The target is a conjugal transfer nickase/helicase domain-containing protein from Erwiniaceae.

Target sequence: MLPESAPAGEESISEVSRQESGKPEITDGEGFLQWLRQSVTDGTLSVNERDSVLHILARFIFVASPDIFYKYLSSAGDDIQDKHQLQKSFEALSVHHSRNGKGLYHYHKYDEPDKSGRFIKVSGYMIETNLIFRKGSCPPDSIWLSPRS

Starting antibody Fv, with VH and VL each numbered sequentially: VH: EVQLQESGPSLVKPSQTLSLTCSVTGDSVSSHQWSWIRKFPGNKLEYMGYISSRGSTNYHPSLKSRISITRDTSKNQHYLQLSSVTTEDTATYYCANNELSYWGEGTLVTVSA VL: DIVLTQSPATLSVTPGDSVSLSCRASQSIRFVVHWYQQKSHESPRLLIKYAELLYSGIPSRFSGSGSGTDFTLSINSVETEDFGMYFCQQSKRQPLTFGGGTKLEIK

This is the structural model for those sequences.
Amino acid sequence: MLPESAPAGEESISEVSRQESGKPEITDGEGFLQWLRQSVTDGTLSVNERDSVLHILARFIFVASPDIFYKYLSSAGDDIQDKHQLQKSFEALSVHHSRNGKGLYHYHKYDEPDKSGRFIKVSGYMIETNLIFRKGSCPPDSIWLSPRS
Amino acid sequence: EVQLQESGPSLVKPSQTLSLTCSVTGDSVSSHQWSWIRKFPGNKLEYMGYISSRGSTNYHPSLKSRISITRDTSKNQHYLQLSSVTTEDTATYYCANNELSYWGEGTLVTVSA
Amino acid sequence: DIVLTQSPATLSVTPGDSVSLSCRASQSIRFVVHWYQQKSHESPRLLIKYAELLYSGIPSRFSGSGSGTDFTLSINSVETEDFGMYFCQQSKRQPLTFGGGTKLEIK
């Protein structure tokens, strides 16, 4: 979206922040991915905890959907009006793994760490951990999720 | 399983400091943001504040001068202190996680002379 | 502070009835409202996140809707275990605030 008027405060200026002034240099999906990295780095999103929306599964990080998009939209992505459009913009980055044309993976999330008893079905995207963590800094696998047990 | 359990005195005299402990089992206190909420007689809920995973705090403006939330990662606990209490601080106190999806059992604190 | 006003204060129903509980915000919170159930002598239980997302383990008879300032929690075919207090809560702006609650009771 391009601002209608010249950038009020800052811009008028030059091109610096302007780049078409209020128009992002990155897509909504790119902004979301950047936010995801930052949030993991600064600790505002937990990983591998019972209530986390992020879980390590081997070389991938499971990103719970649609919960993760609502978290982004309620905070850093507050300007974005349409969750569906955001989700499509993220999928367009093609950083998530797909199988048979389907990008969502389905897991069981258990109430107990030994994966006995009650579980719920959760869905999400699988992206490679190197998009979020530097080499050697990725946590071990989540104890809460299992593909089918 | 993850459990949150509040503990502390159930009776506190006016002008004293209310001190409560939230013990966390099955999860790490340093991995999450932790909140305190209280429920007054009459079913009114008030969000009191939180301590972040990095140790920074944020408090309800009306409590800022009297509240302190701290933690001890070696004991896996976080704490609420509320100074200069009055009978209006009588409430059931809960600790909870960031999303308010896991709550402790709550502990009733009565402020009475 | 954002004030959340819940209505009705009390709703008396027979098991099997379908009901809707209202939460109105004093200013737009877009979709950043959450719903909780609290039965006697229990801690609050999260039911719905972000106006419409059913929380893990919550029965599908619960649903949420709304945006902006007007939000609704619906219970399709109330069961006896559903009686208790229901609260809405916003996390759009600090401080986080709760509604005054709706008591769902047996008729």

Every structure described here was modelled, and every binding outcome is a prediction from those models, not a measurement.

## Variant 1: VL Lys49→Arg

With VL Lys49→Arg, the complex was predicted to form less readily than with the starting design, which served as the baseline. This framework lysine had made a salt bridge with Asp67, on a target helix. Arginine preserves the positive charge, yet the variant could not be placed reliably on the target, so the contacts left the setback unexplained. The baseline was kept.

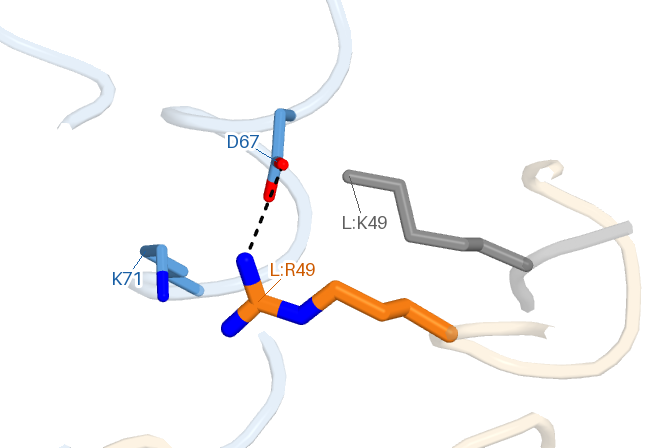
VL Lys49→Arg is shown near target Asp67 and Lys71, with the old side chain in gray, the new one in orange and the target's residues in blue. Only one of the repeated predictions is pictured each time, with dashes for its possible hydrogen bonds; the discussion ignores those that don't recur across predictions.

## Variant 2: VH Asp27→Glu and VL Ser56→Arg

Consider VH Asp27→Glu together with VL Ser56→Arg. The pair hurt predicted binding and was dropped. VH Asp27 had sat close to the like-charged target Glu49, while VL Ser56 rested against target Ile120. No dependable pose emerged, but glutamate would preserve the repulsion, and arginine would put a long, charged group beside a hydrophobic one. Either could have been responsible.

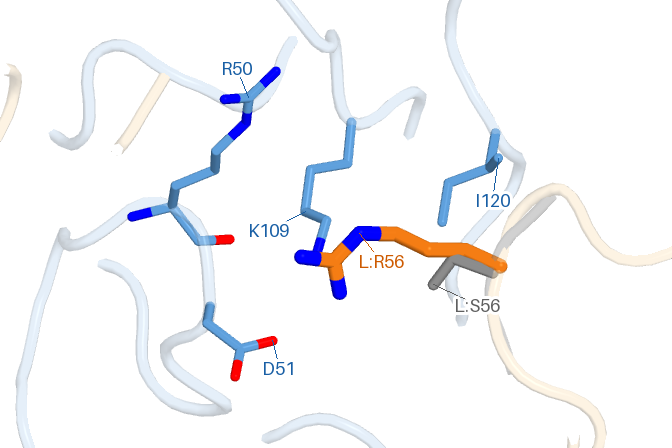
VL Ser56→Arg is shown with target Arg50, Asp51, Lys109 and Ile120, with the variant laid onto the baseline's pose.

## Variant 3: VH Arg54→Lys and VL Tyr50→Phe

Per the model, binding after VH Arg54→Lys and VL Tyr50→Phe moved downward, and the baseline stood. VH Arg54 had hydrogen-bonded to the backbone of target Thr41 and Asp42, and VL Tyr50 had lain against target Tyr70 and Lys71. Both swaps look conservative, but lysine lacks arginine's broad array of hydrogen-bond donors, and phenylalanine lacks tyrosine's hydroxyl. The new arrangement was uncertain, and neither change could be singled out.

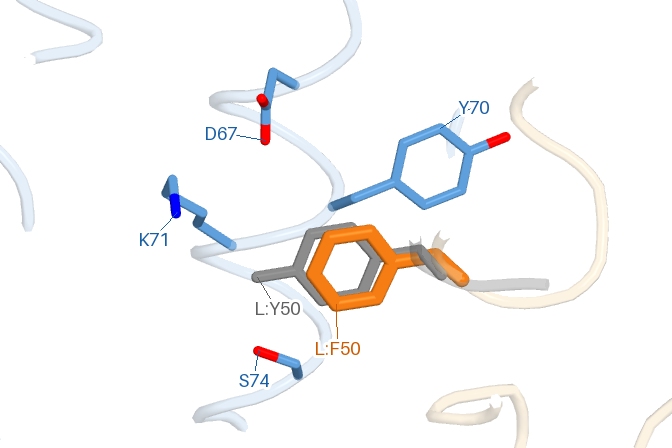
VL Tyr50→Phe is shown among target Asp67, Tyr70, Lys71 and Ser74.

## Variant 4: VH Glu99→Arg

When the binder underwent VH Glu99→Arg, its complex was expected to form less readily. This CDR-H3 glutamate had mixed surroundings: a like charge nearby at target Asp51 and a salt bridge with target Lys71. Reversing the charge could relieve the first but would turn the second into a repulsion. The result suggests that the salt bridge mattered more, although there was no trustworthy pose to confirm it. Glutamate stayed.

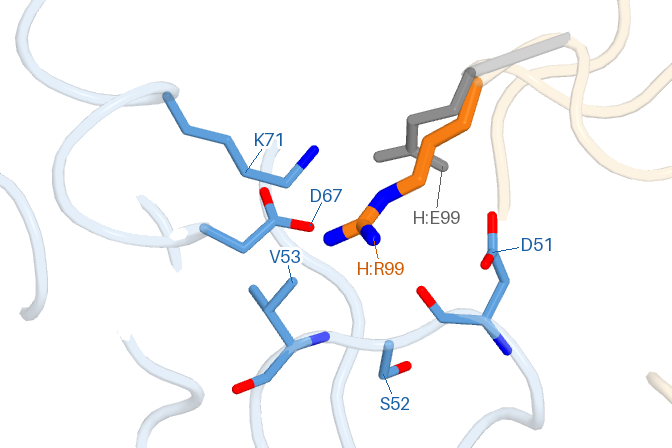
VH Glu99→Arg is overlaid on the baseline's pose near target Asp51, Asp67 and Lys71.

## Variant 5: VH Ser31→Glu, VH Ser101→Ala and VL Glu52→Asp

Take VH Ser31→Glu, VH Ser101→Ala and VL Glu52→Asp as a set. They weakened modelled binding and were discarded. VH Ser31 had no consistent partner, VH Ser101 had hydrogen-bonded to target Asp51, and VL Glu52 had both leaned on and hydrogen-bonded to target Tyr70. Alanine removes a hydroxyl, aspartate shortens the reach, and the new glutamate adds charge to a loop already near target Glu49. All are plausible costs, but the variant's placement was unresolved.

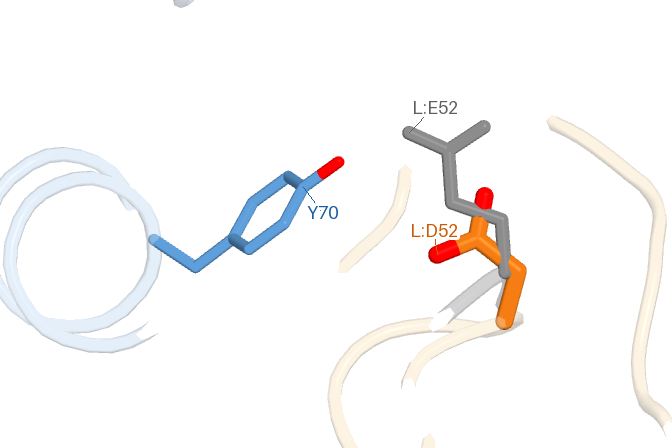
VL Glu52→Asp is shown beside target Tyr70.

## Variant 6: VH Arg54→His, VH Ser101→Lys and VL Arg30→Tyr

After VH Arg54→His, VH Ser101→Lys and VL Arg30→Tyr, computed binding fell below the baseline, which was retained. VL Arg30 had formed a salt bridge with target Asp78 and hydrogen bonds to the backbone of target Leu73, Asp78 and Ile80. Neutral tyrosine is poorly equipped to replace that network. The VH mutations also put the bonds to target Thr41, Asp42 and Asp51 at risk. No clear pose resulted, and the blame could not be divided.

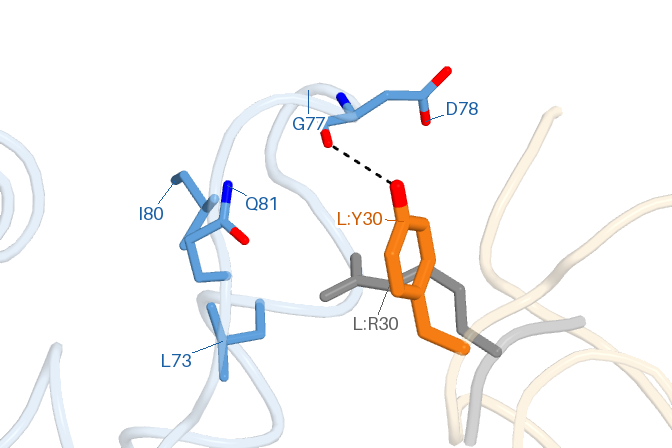
VL Arg30→Tyr is shown with target Leu73, Gly77, Asp78, Ile80 and Gln81.

## Variant 7: VL Arg30→Tyr and VL Phe31→Tyr

A binder carrying VL Arg30→Tyr and VL Phe31→Tyr was predicted to form its complex less readily, so neither was kept. Besides removing the charge at VL position 30, this variant added a hydroxyl to a ring that had nestled against target Tyr70, Leu73 and Ser74. Burying a hydroxyl without a partner can be costly, but the modelled complex was too uncertain to show whether that happened.

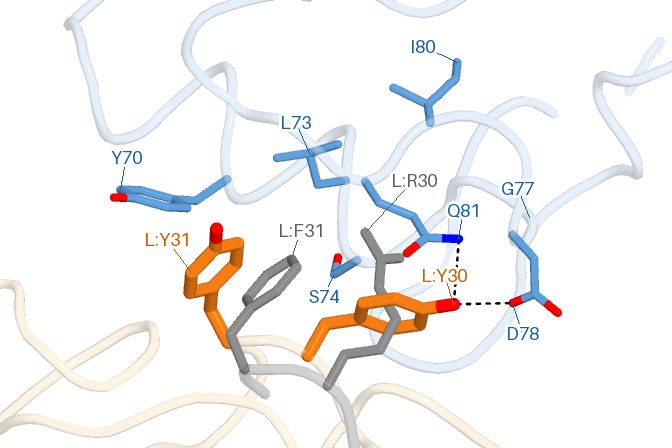
VL Arg30→Tyr and VL Phe31→Tyr are shown near target Tyr70, Leu73, Ser74, Asp78 and Ile80.

## Variant 8: VL Arg30→His

Now consider VL Arg30→His alone. It hurt predicted binding and was set aside. Although the variant had no settled pose, this single mutation showed that the position mattered in its own right. Histidine is shorter than arginine and mostly uncharged at neutral pH, so it probably could neither pair well with target Asp78 nor reach the surrounding backbone carbonyls.

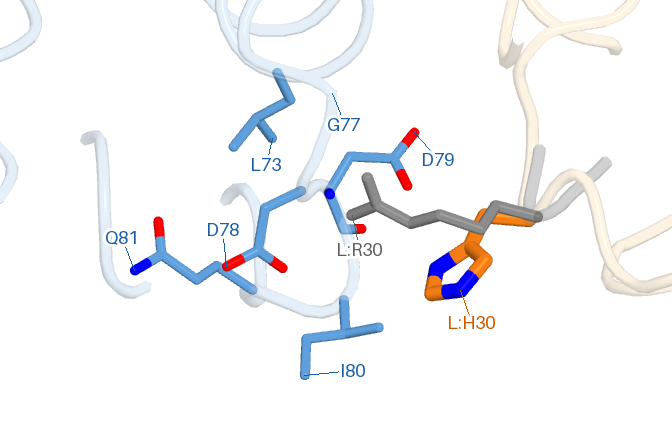
VL Arg30→His is shown beside target Leu73 and the stretch from Gly77 to Gln81.

## Variant 9: VH Ser101→Asn and VL Val32→His

In the model, VH Ser101→Asn with VL Val32→His moved binding downward, leaving the baseline unchanged. VH Ser101 had bonded to target Asp51, and VL Val32 had sat against target Ser74. Both replacements are larger, so crowding is a reasonable guess, though no reliable structure was available to test it.

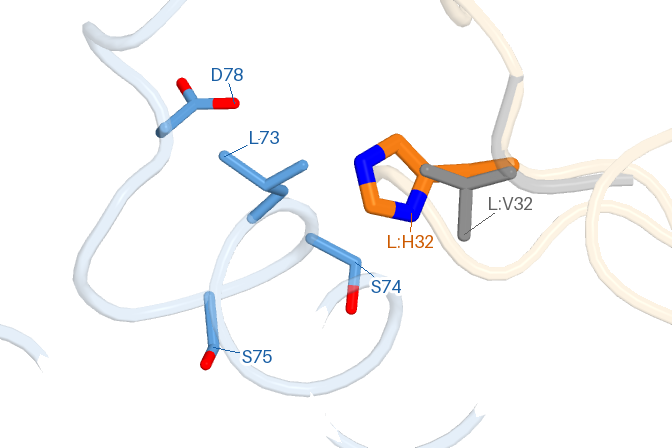
VL Val32→His is superimposed on the baseline's pose near target Leu73, Ser74, Ser75 and Asp78.

## Variant 10: VH Trp34→Arg and VL Val32→Ala

With VH Trp34→Arg and VL Val32→Ala, the complex was predicted to form far more readily, and this variant became the baseline. Neither tryptophan nor arginine at VH position 34 made a persistent target contact, and VL Ala32 only grazed target Ser74, where valine had packed.

The binder as a whole shifted, however. VH Val2 met target Trp144, VH Glu99 hydrogen-bonded to target Ser46, and VH Ser101 settled against target Asp51, while VH His32 lost its packing against target Glu49. The large gain may have come from this repositioning, but it cannot be assigned to either mutation alone.

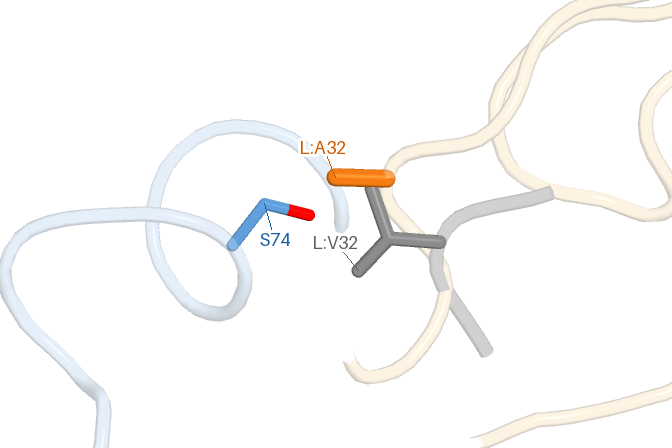
VL Val32→Ala is shown next to target Ser74.

## Variant 11: VH His32→Gly

Turn to VH His32→Gly. It helped predicted binding and was carried forward. The histidine had only brushed target Glu49, and glycine made similarly faint contact with target Ser46 and Glu49.

The pose shifted again, bringing in neighbouring parts of CDR-H1. VH Asp27 packed against target Glu49 and bonded to the backbone of target Arg50, and VH Ser31 made a backbone-to-backbone hydrogen bond with target Val47. VH Glu99 and VH Ser101 gave up their newly gained contacts. Removing a bulky, little-used side chain probably let the loop fit more closely.

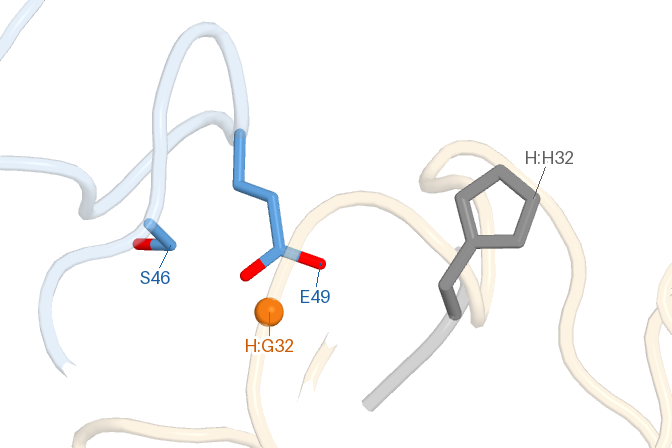
VH His32→Gly is shown near target Ser46 and Glu49, with the old binder laid onto the new pose.

## Variant 12: VH Asn98→Ser, VL Arg30→Lys and VL Lys49→Arg

After VH Asn98→Ser, VL Arg30→Lys and VL Lys49→Arg, computed binding moved upward, and all three joined the baseline. VH position 98 traded packing against target Ser46 for a hydrogen bond to target Glu49. VL Lys30 kept the bonds to the backbone of target Leu73 and Ile80 and exchanged that to Gly77 for one to Asp78, though without arginine's salt bridge. Target Ser74 gained packing from VL Lys92 and lost it from VL Ala32 and VL Tyr50.

VL Arg49 preserved the salt bridge with target Asp67. The same mutation had been unfavourable alone in the starting design, so either its effect depended on the surroundings or its companions outweighed it.

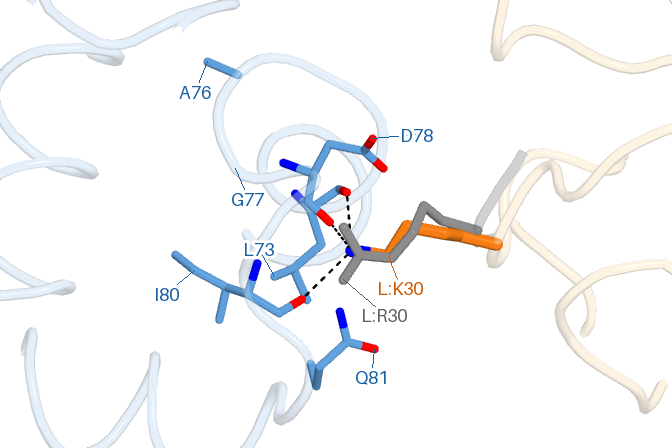
VL Arg30→Lys is shown with target Leu73, Gly77, Asp78 and Ile80.

## Variant 13: VH Ser52→Asn and VL Ser56→Gly

Once the binder took on VH Ser52→Asn and VL Ser56→Gly, its complex was expected to form more readily, and both were adopted. VH Ser52 had lacked a stable partner, whereas the longer asparagine hydrogen-bonded to the backbone of target Asp42. VL Gly56 largely let go of target Ile120.

Elsewhere, VL Lys30 gained packing against target Leu73 and a salt bridge with target Asp78. VH Ser53 lost a bond to the backbone of target Gly43, and VL Lys92 came away from target Ser74. The new polar contacts plausibly outweighed these losses, though the mutations were not tested separately.

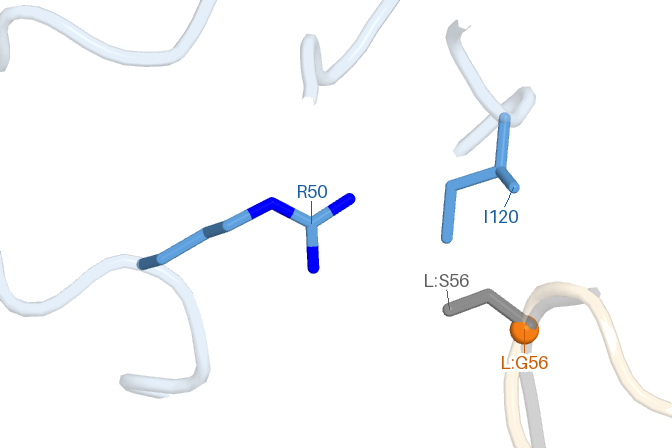
VL Ser56→Gly is shown near target Arg50 and Ile120.

## Variant 14: VH Asn52→Gln and VH Glu99→Tyr

Look at VH Asn52→Gln combined with VH Glu99→Tyr. The pair hurt predicted binding severely and was rejected. VH Gln52 lost the bond to target Asp42 and merely skimmed target Gly43. VH Tyr99 touched target Glu4, Asp51 and Ser52 and hydrogen-bonded to target Ser46, but the salt bridge with target Lys71 was gone.

The binder shifted, gaining VL contacts with target Lys71 and Ser74 while VH Val2 lost its packing against target Arg50 and VH Asp27 lost its hold on target Glu49 and Arg50. The new contacts apparently could not replace the old ones. This fits the earlier evidence for glutamate at VH position 99, although the glutamine may have shared the blame.

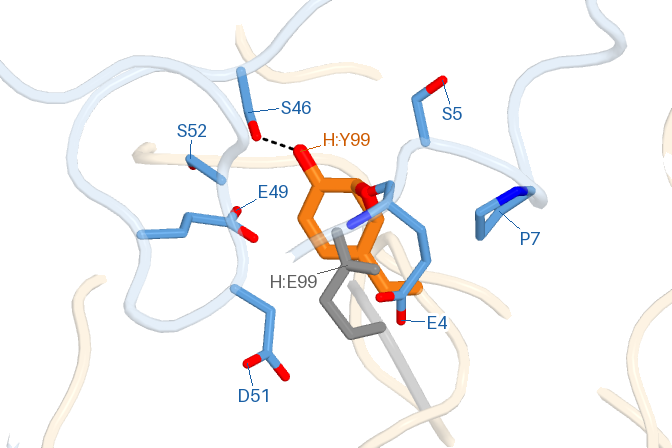
VH Glu99→Tyr is shown among target Glu4, Ser46, Glu49, Asp51 and Ser52.

## Variant 15: VH Ser31→Thr and VH Ser53→Ala

Per the model, binding after VH Ser31→Thr and VH Ser53→Ala moved neither clearly up nor down, so the baseline stayed. VH Thr31 retained a hydroxyl and the hydrogen bond to target Glu49, and it made a backbone bond with target Val47 that the baseline by then lacked. VH position 53 scarcely reached target Gly43 with either side chain. VH Glu1 also gained a backbone bond with target Asp111, and VH Tyr102 packed against target Asp51. The contacts did not explain why these additions brought no benefit.

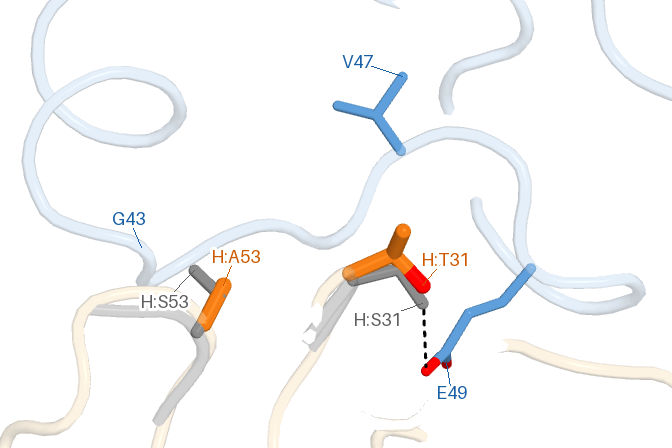
VH Ser31→Thr and VH Ser53→Ala are shown with target Gly43, Val47 and Glu49.

## What the target wants from a binder

The best design was variant 13, predicted to bind far better than the start. It carried VH His32→Gly, Trp34→Arg, Ser52→Asn and Asn98→Ser, together with VL Arg30→Lys, Val32→Ala, Lys49→Arg and Ser56→Gly.

Its sequence: VH: EVQLQESGPSLVKPSQTLSLTCSVTGDSVSSGQRSWIRKFPGNKLEYMGYINSRGSTNYHPSLKSRISITRDTSKNQHYLQLSSVTTEDTATYYCANSELSYWGEGTLVTVSA VL: DIVLTQSPATLSVTPGDSVSLSCRASQSIKFAVHWYQQKSHESPRLLIRYAELLYGGIPSRFSGSGSGTDFTLSINSVETEDFGMYFCQQSKRQPLTFGGGTKLEIK

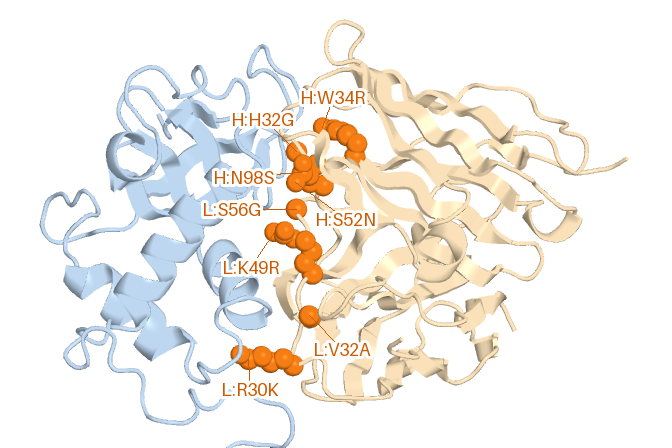
The whole final complex is shown with the target in pale blue, the binder in pale orange and the side chains that differ from the start as orange spheres.

On VH, the predictions favor polar partners for the target's Val40 to Asp51 stretch. In the best design, VH Asn52 and Arg54 bonded to its backbone, VH Ser31 and Ser98 to target Glu49, and VH Ser101 to target Asp51. By then, VH Arg34 also formed a salt bridge with target Glu49. VH Val2, Asp27 and Tyr102 gathered around target Arg50, and the acidic VH Glu99 paired with target Lys71.

On VL, they favor aromatic or hydrophobic side chains at positions 31, 50 and 53 against the helix around target Tyr70, with VL Glu52 hydrogen-bonding to that tyrosine. Long, positive side chains complete the surface: VL position 49 for target Asp67, and VL positions 30 and 92 for target Asp78.

The predictions also favor small residues at position 32 of both chains, most clearly in VH. They argue against ring side chains in place of lysine or arginine at VL position 30, and against giving up the negative charge at VH position 99.